Mutating a minibinder against a Treponema DUF2442 protein

The target is a DUF2442 domain-containing protein from Treponema.

Target sequence: MFKWAVTAVQPNPDFTLLITFAKGKKRLFDCKTIFNRKYAERLKDIDFFMKAKADHQTVMWTEDLDISPEFLYENSVKVK

Starting binder: ETYEVTMRNLTPEQVEAIKAALTAEGLEYTVDGNTVTATVEAEDDPDLFMGKDRRAARDIAYKFNVRIQ

Folding the sequences together gives this model.
């Protein structure tokens, strides 16, 4: 299992994701940093954003919308 | 758009297993020695997955602990 494999996610109302990676490591990703991307437009809807789930070792909203776990790991901050 | 998902440095057993998995997902691929390259349709955004096919190829690579390119 790669260190960036997602095992759990908690979306928050401020558009952050509390992500649990391999070995129970938790990191916080600010999804607003990707809001300029074309395919992130739907994520700006807080009700849709809050439906994020951990599936296929990624953070996933629909079959057609997930985020690279490597990107999430590399662009998140360690949680105290 | 069309992307290549490349899995390198595979054992012969991994190559056969990956070919079978890609075939089961209906994905086109090529094999060059110990490298398997799948062709997927997706948007040109390496930060986001778009659709079933790119995720399926990544799932297959991760099953064998192989980072994709």
């Amino acid at each position: 299992m790669f260190k960036w494999a997602v095992t759990a996610v908690q979306p928050n109302p401020d558009f952050t994701l509390l992500i649990t990676f391999a070995k129970g490591k938790k990191r916080l990703f600010d999804c607003k940093t990707i809001f300029n991307r074309k395919y992130a437009e739907r994520l700006k809807d807080i009700d849709f954003f809050m439906k994020a789930k951990a599936d296929h070792q990624t953070v996933m909203w629909t079959e057609d919308l997930d985020i690279s776990p490597e990107f999430l790991y590399e662009n998140s901050v360690k949680v105290k | 758009e069309t992307y290549e998902v490349t899995m390198r440095n595979l054992t012969p057993e991994q190559v056969e297993a990956i070919k079978a998995a890609l075939t089961a997902e209906g994905l086109e691929y090529t094999v060059d020695g110990n490298t398997v390259t799948a062709t997927v349709e997706a948007e040109d955004d390496p930060d986001l997955f778009m659709g079933k096919d790119r995720r399926a190829a990544r799932d297959i690579a991760y099953k064998f602990n192989v980072r994709i390119q």

All structures and outcomes here are computed predictions, not laboratory measurements.

What do Glu43→Lys, Asn65→His and Arg67→Leu do to the starting binder? Together they are predicted to improve binding, and this mutant becomes the incumbent. Lys43 still lies against the target's Tyr39 but trades a hydrogen bond there for one to the backbone of target Asp64. His65 stays peripheral, while Leu67 meets the target's Phe2 and Trp4 without arginine's charge, which may suit those rings.

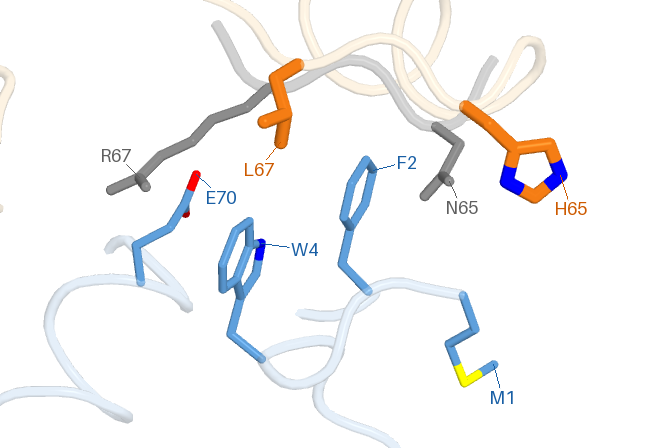
Arg67→Leu and Asn65→His near target Met1, Phe2 and Trp4, with old side chains gray, new ones orange and target residues blue. Each close-up shows one of several predicted models, with close polar atoms joined by dashes; some don't hold up in repeat predictions, and the text doesn't count them.

How does Met50→Tyr fare in the binder's interface loop? Predicted binding is about the same, so the incumbent stays. Tyrosine keeps the backbone hydrogen bond to target Asp66 and the contact with Ser68, though it leaves Thr58 and Pro69. The backbone may matter more here than the side chain.

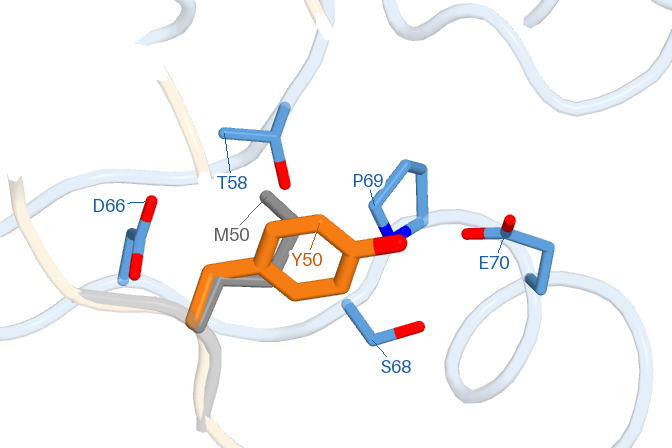
Met50→Tyr beside target Thr58, Asp66, Ser68 and Pro69.

What about Asp44→Phe, Leu48→Val and Gly51→Asn? They are predicted to impair binding severely, and no reliable pose emerges. In the incumbent, Asp44 pairs with target Lys38, Leu48 rests on target Ile34, Arg37 and Phe71, and Gly51's backbone bonds to target Asp66. Any of these could be disturbed.

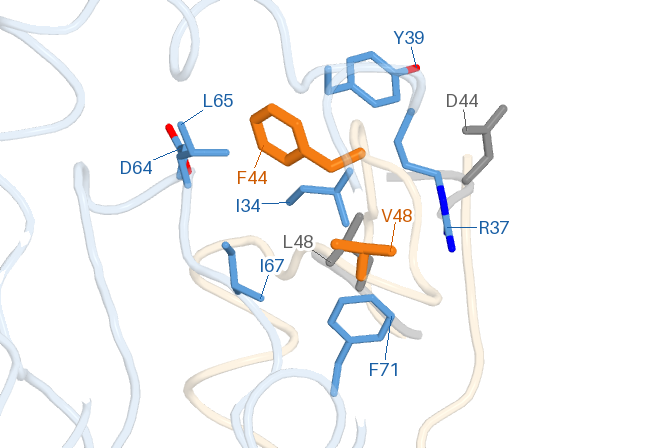
Leu48→Val and Asp44→Phe near target Ile34, Arg37, Tyr39 and Phe71.

How do Lys43→Ile and Asp44→Leu compare with the incumbent? The pair is predicted to impair binding. Leu44 reaches the target's Tyr39 and Leu65, but the salt bridge to its Lys38 goes, as does Lys43's hydrogen bond to the target's Asp64 backbone. Nonpolar contact apparently fails to compensate.

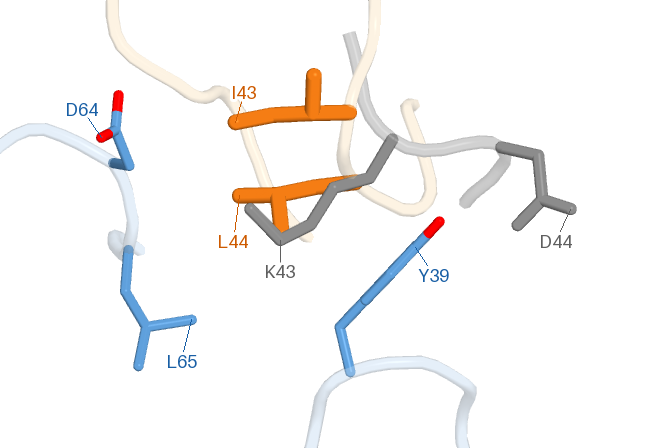
Asp44→Leu and Lys43→Ile by target Tyr39, Asp64 and Leu65, with the old binder laid onto the new pose.

What follows from Lys52→Phe, His65→Trp and Val66→Tyr? Modelled binding is greatly impaired, leaving the binder's placement uncertain. Helical Lys52 previously lay against target Glu63, while the other two only grazed the target's N-terminus. These aromatic replacements may be too bulky.

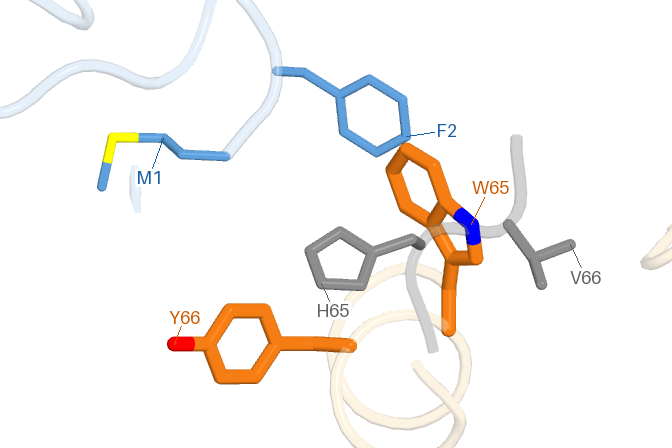
His65→Trp and Val66→Tyr near target Met1 and Phe2, laid onto the earlier pose.

What happens with Asp44→Glu, Leu48→Met and Phe49→Leu? These conservative mutations are predicted to impair binding, with no dependable pose. The incumbent's Leu48 and Phe49 cover a largely nonpolar target patch including Ile34, Tyr39, Leu65 and Phe71. Shape may count as well as chemical class, though no mutation is isolated.

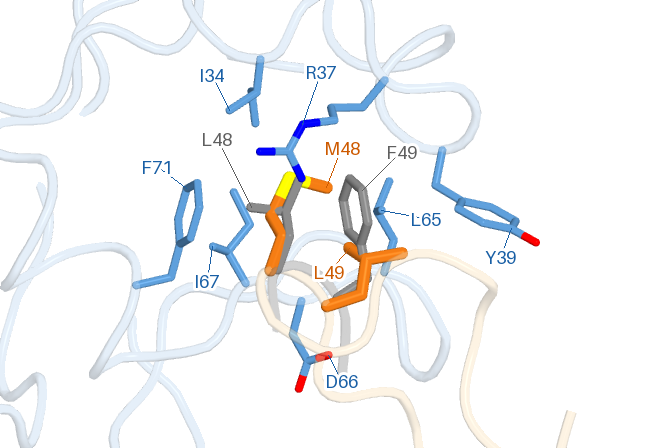
Leu48→Met and Phe49→Leu among target Ile34, Tyr39, Leu65 and Phe71.

How does the binder take Asp44→Lys with Tyr62→Phe? Predicted binding is impaired, and the pose is unresolved. Lysine puts a positive charge where Asp44 paired with target Lys38. Phenylalanine lacks the hydroxyl through which helical Tyr62 can hydrogen-bond to target Trp4 and Glu70. Either change could be responsible.

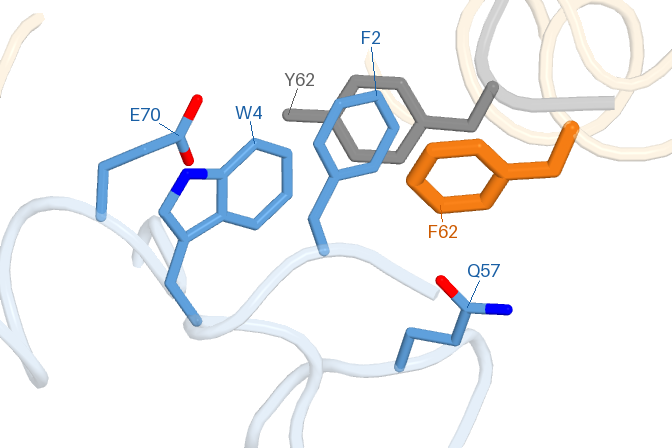
Tyr62→Phe beside target Phe2, Trp4 and Glu70.

And Asp44→Asn, Arg55→Leu and Asp59→His? A large impairment of binding is predicted, without a trustworthy pose. From the binder's second helix, Arg55 had formed a salt bridge with target Asp66 and bonded to the backbone of Glu63, neither of which leucine's side chain can do. Asp59's bond to target His56 and Asp44's charge pairing are also at stake.

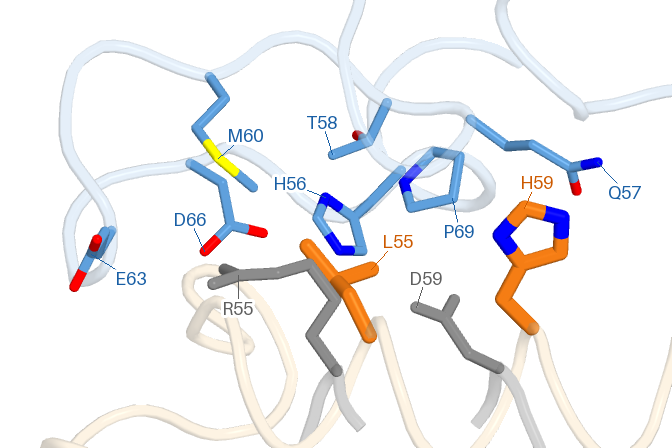
Arg55→Leu and Asp59→His near target His56, Met60, Glu63 and Asp66.

What comes of Leu48→Asn, Lys52→Asn and Arg55→Ser? They are predicted to impair binding sharply, and the complex cannot be modelled with confidence. Asn48 puts a polar group where leucine met target Ile34 and Phe71. The other mutations remove positive charges beside target Glu63 and Asp66, probably a poor match for that acidic stretch.

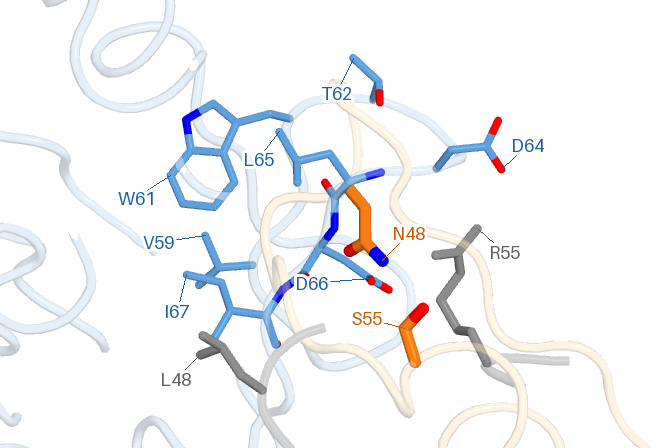
Leu48→Asn and Arg55→Ser laid onto the earlier pose, with target Asp64, Leu65, Asp66 and Ile67.

What if Lys43→Glu accompanies Met50→Tyr? The prediction is impaired binding. Glu43 regains its hydrogen bond to target Tyr39 but loses the one to Asp64. Tyr50 bonds to target Glu70, while the binder's Arg58 and Asp44 lose their salt bridges. Since Tyr50 alone was neutral, Glu43 is the likelier cause, perhaps through repulsion from target Asp64.

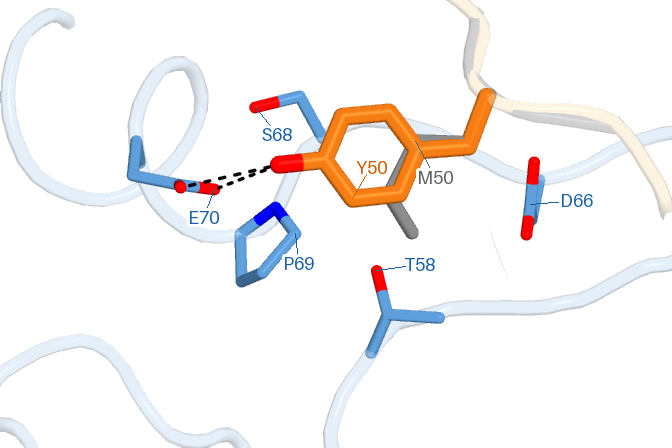
Met50→Tyr with target Asp66, Ser68, Pro69 and Glu70.

What does Asp45→Glu do alone? It leaves predicted binding essentially unchanged and is not carried forward. The longer loop side chain keeps the salt bridge to target Arg37 and adds a hydrogen bond to the Lys38 backbone, without evident benefit.

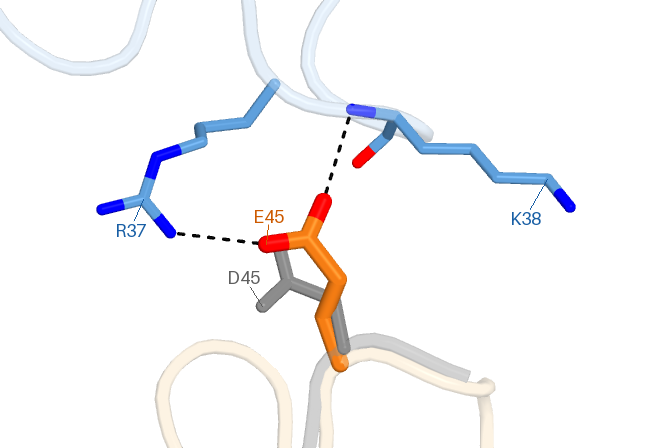
Asp45→Glu beside target Arg37 and Lys38.

How about Val66→Phe? This mutation is predicted to impair binding. The ring settles against target Phe2, which valine only brushed, but the binder's Leu67 loses target Trp4. Added bulk seems to displace a more useful neighbor.

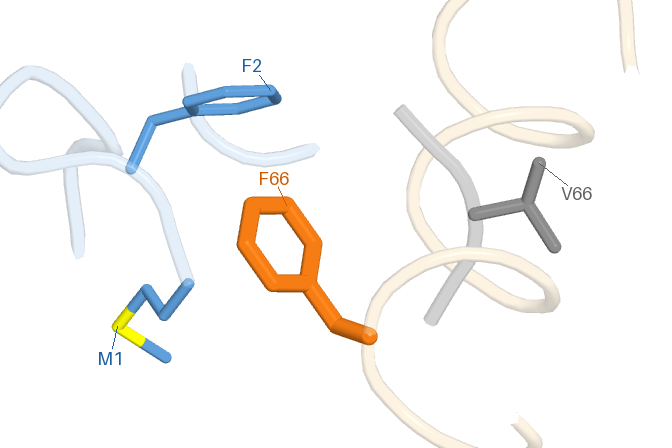
Val66→Phe near target Met1 and Phe2, with the old binder laid onto the new pose.

Where do Glu1→Gly, Leu48→Ile and Arg54→Tyr lead? They are predicted to improve binding, giving a new incumbent. Binder positions 1 and 54 make no lasting target contact before or after. Ile48 retains target Arg37, Phe71 and the backbone bond to Ser68, while its neighbor Phe49 takes over target Ile34. The loop may fit better, even though Asp44 loses its bridge to target Lys38, but credit belongs to the set.

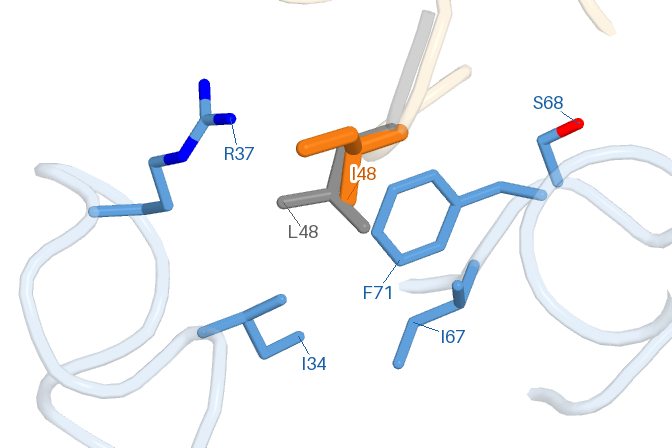
Leu48→Ile among target Ile34, Arg37, Ser68 and Phe71.

What is the effect of Asp44→Lys with Asp45→Gly? Binding is predicted to be heavily impaired. Lys44 stays against target Tyr39 and bonds to the Asp64 backbone, but Gly45 abandons the salt bridge to target Arg37, and Ile48 loses its backbone bond to target Ser68. Removing both acids may unseat the loop.

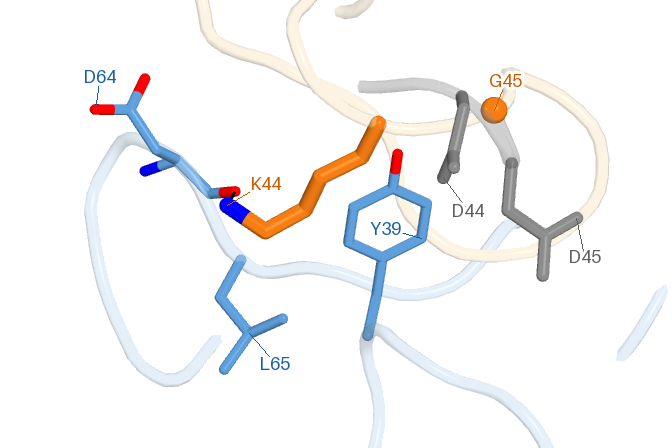
Asp44→Lys and Asp45→Gly near target Tyr39, Asp64 and Leu65, with the old binder laid onto the new pose.

How do Lys43→Met, Asp45→Gln and Val66→Trp turn out? They too are predicted to impair binding greatly. Met43 loses the bond to target Asp64, and Gln45 touches target Arg37 without a salt bridge. Trp66 reaches target Phe2 as the binder's His65 loses contact, again suggesting crowding.

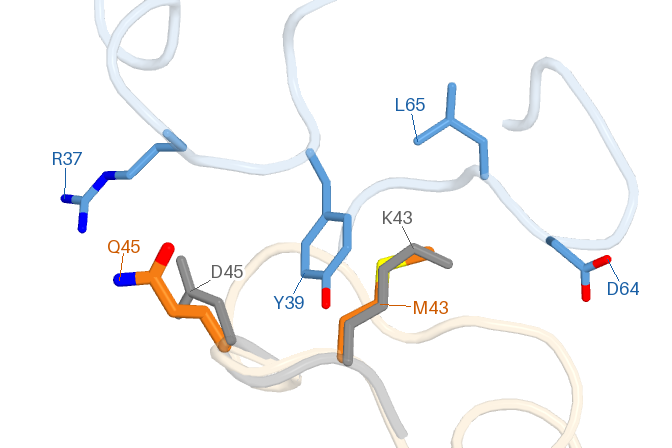
Lys43→Met and Asp45→Gln by target Arg37, Tyr39 and Asp64.

What about Asp47→His and Arg58→Lys? Predicted binding improves, and both enter the incumbent. Asp47 made only glancing contact, whereas His47 hydrogen-bonds through its backbone to target Ser68. Helical Lys58 keeps arginine's links to target Ser68 and Glu70 but leaves Pro69. Removing an acid from this acidic neighborhood may help, though the mutations are not separated.

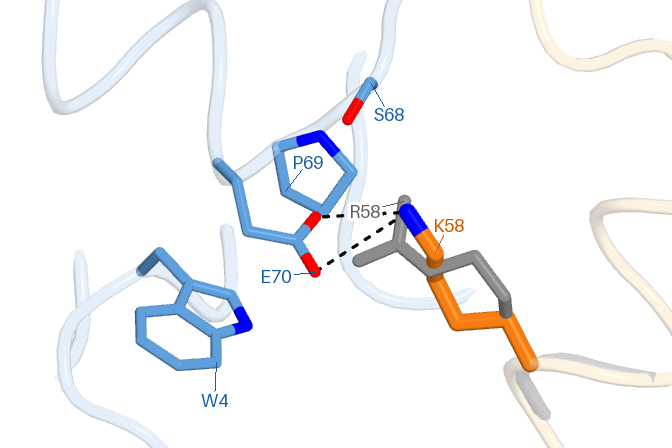
Arg58→Lys beside target Ser68, Pro69 and Glu70.

What does Phe49→Ile do? It is predicted to improve binding and is kept. Isoleucine retains only target Tyr39 and Leu65 from the ring's broad footprint. The binder's Asp44 replaces Asp45 as the partner of target Arg37, and its Tyr62 regains a hydrogen bond to target Trp4, lost in the previous mutant. The compact, branched side chain may let the loop settle differently, but the contacts do not fully explain the gain.

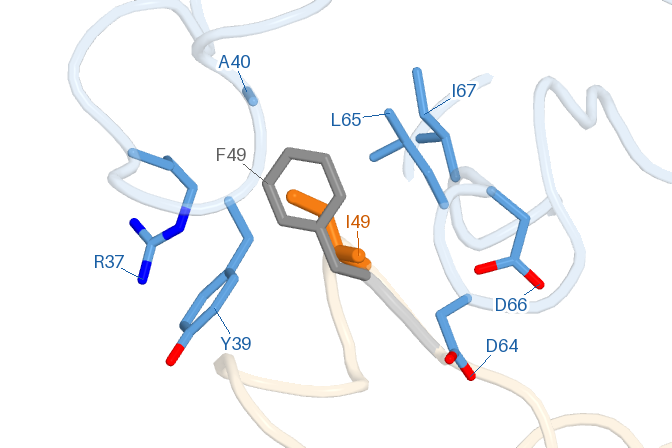
Phe49→Ile near target Arg37, Tyr39 and Leu65.

This last mutant is the best overall, with a confidently modelled interface and predicted binding far better than the start's. It carries Glu1→Gly, Glu43→Lys, Asp47→His, Leu48→Ile, Phe49→Ile, Arg54→Tyr, Arg58→Lys, Asn65→His and Arg67→Leu.

Final binder: GTYEVTMRNLTPEQVEAIKAALTAEGLEYTVDGNTVTATVEAKDDPHIIMGKDYRAAKDIAYKFHVLIQ

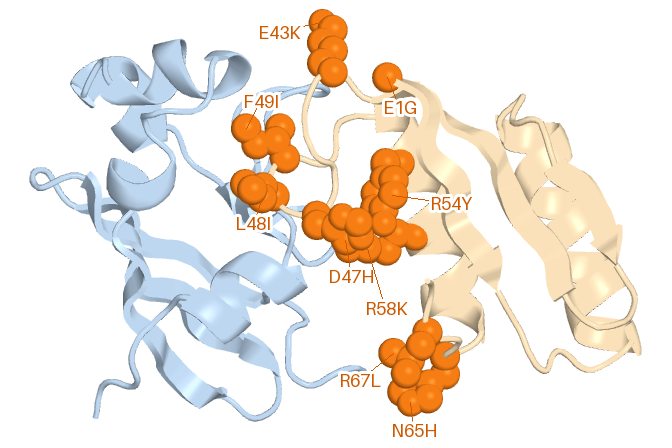
The final complex, with the target pale blue, the binder pale orange and side chains that differ from the start as orange spheres.

So what does this target want from a binder? In the binder's loop, the predictions favor lysine at 43 against target Tyr39, an acid at 44 or 45 for target Arg37, and isoleucines at 48 and 49 against target Phe71, Tyr39 and Leu65. The backbone at binder positions 48, 50 and 51 should stay placed to bond with target Ser68 and Asp66.

On the binder's helix, they favor Arg55 and Lys58 opposite target Asp66 and Glu70, with Asp59 bonding to target His56. Binder Tyr62 and Leu67 cover the target's Phe2 and Trp4.

They disfavor aromatic bulk at binder position 66, glutamate at 43, and combinations that replace Asp44, neutralize Asp45 or remove Arg55. Most of these preferences come from grouped mutations, so they say more about combinations than about single residues.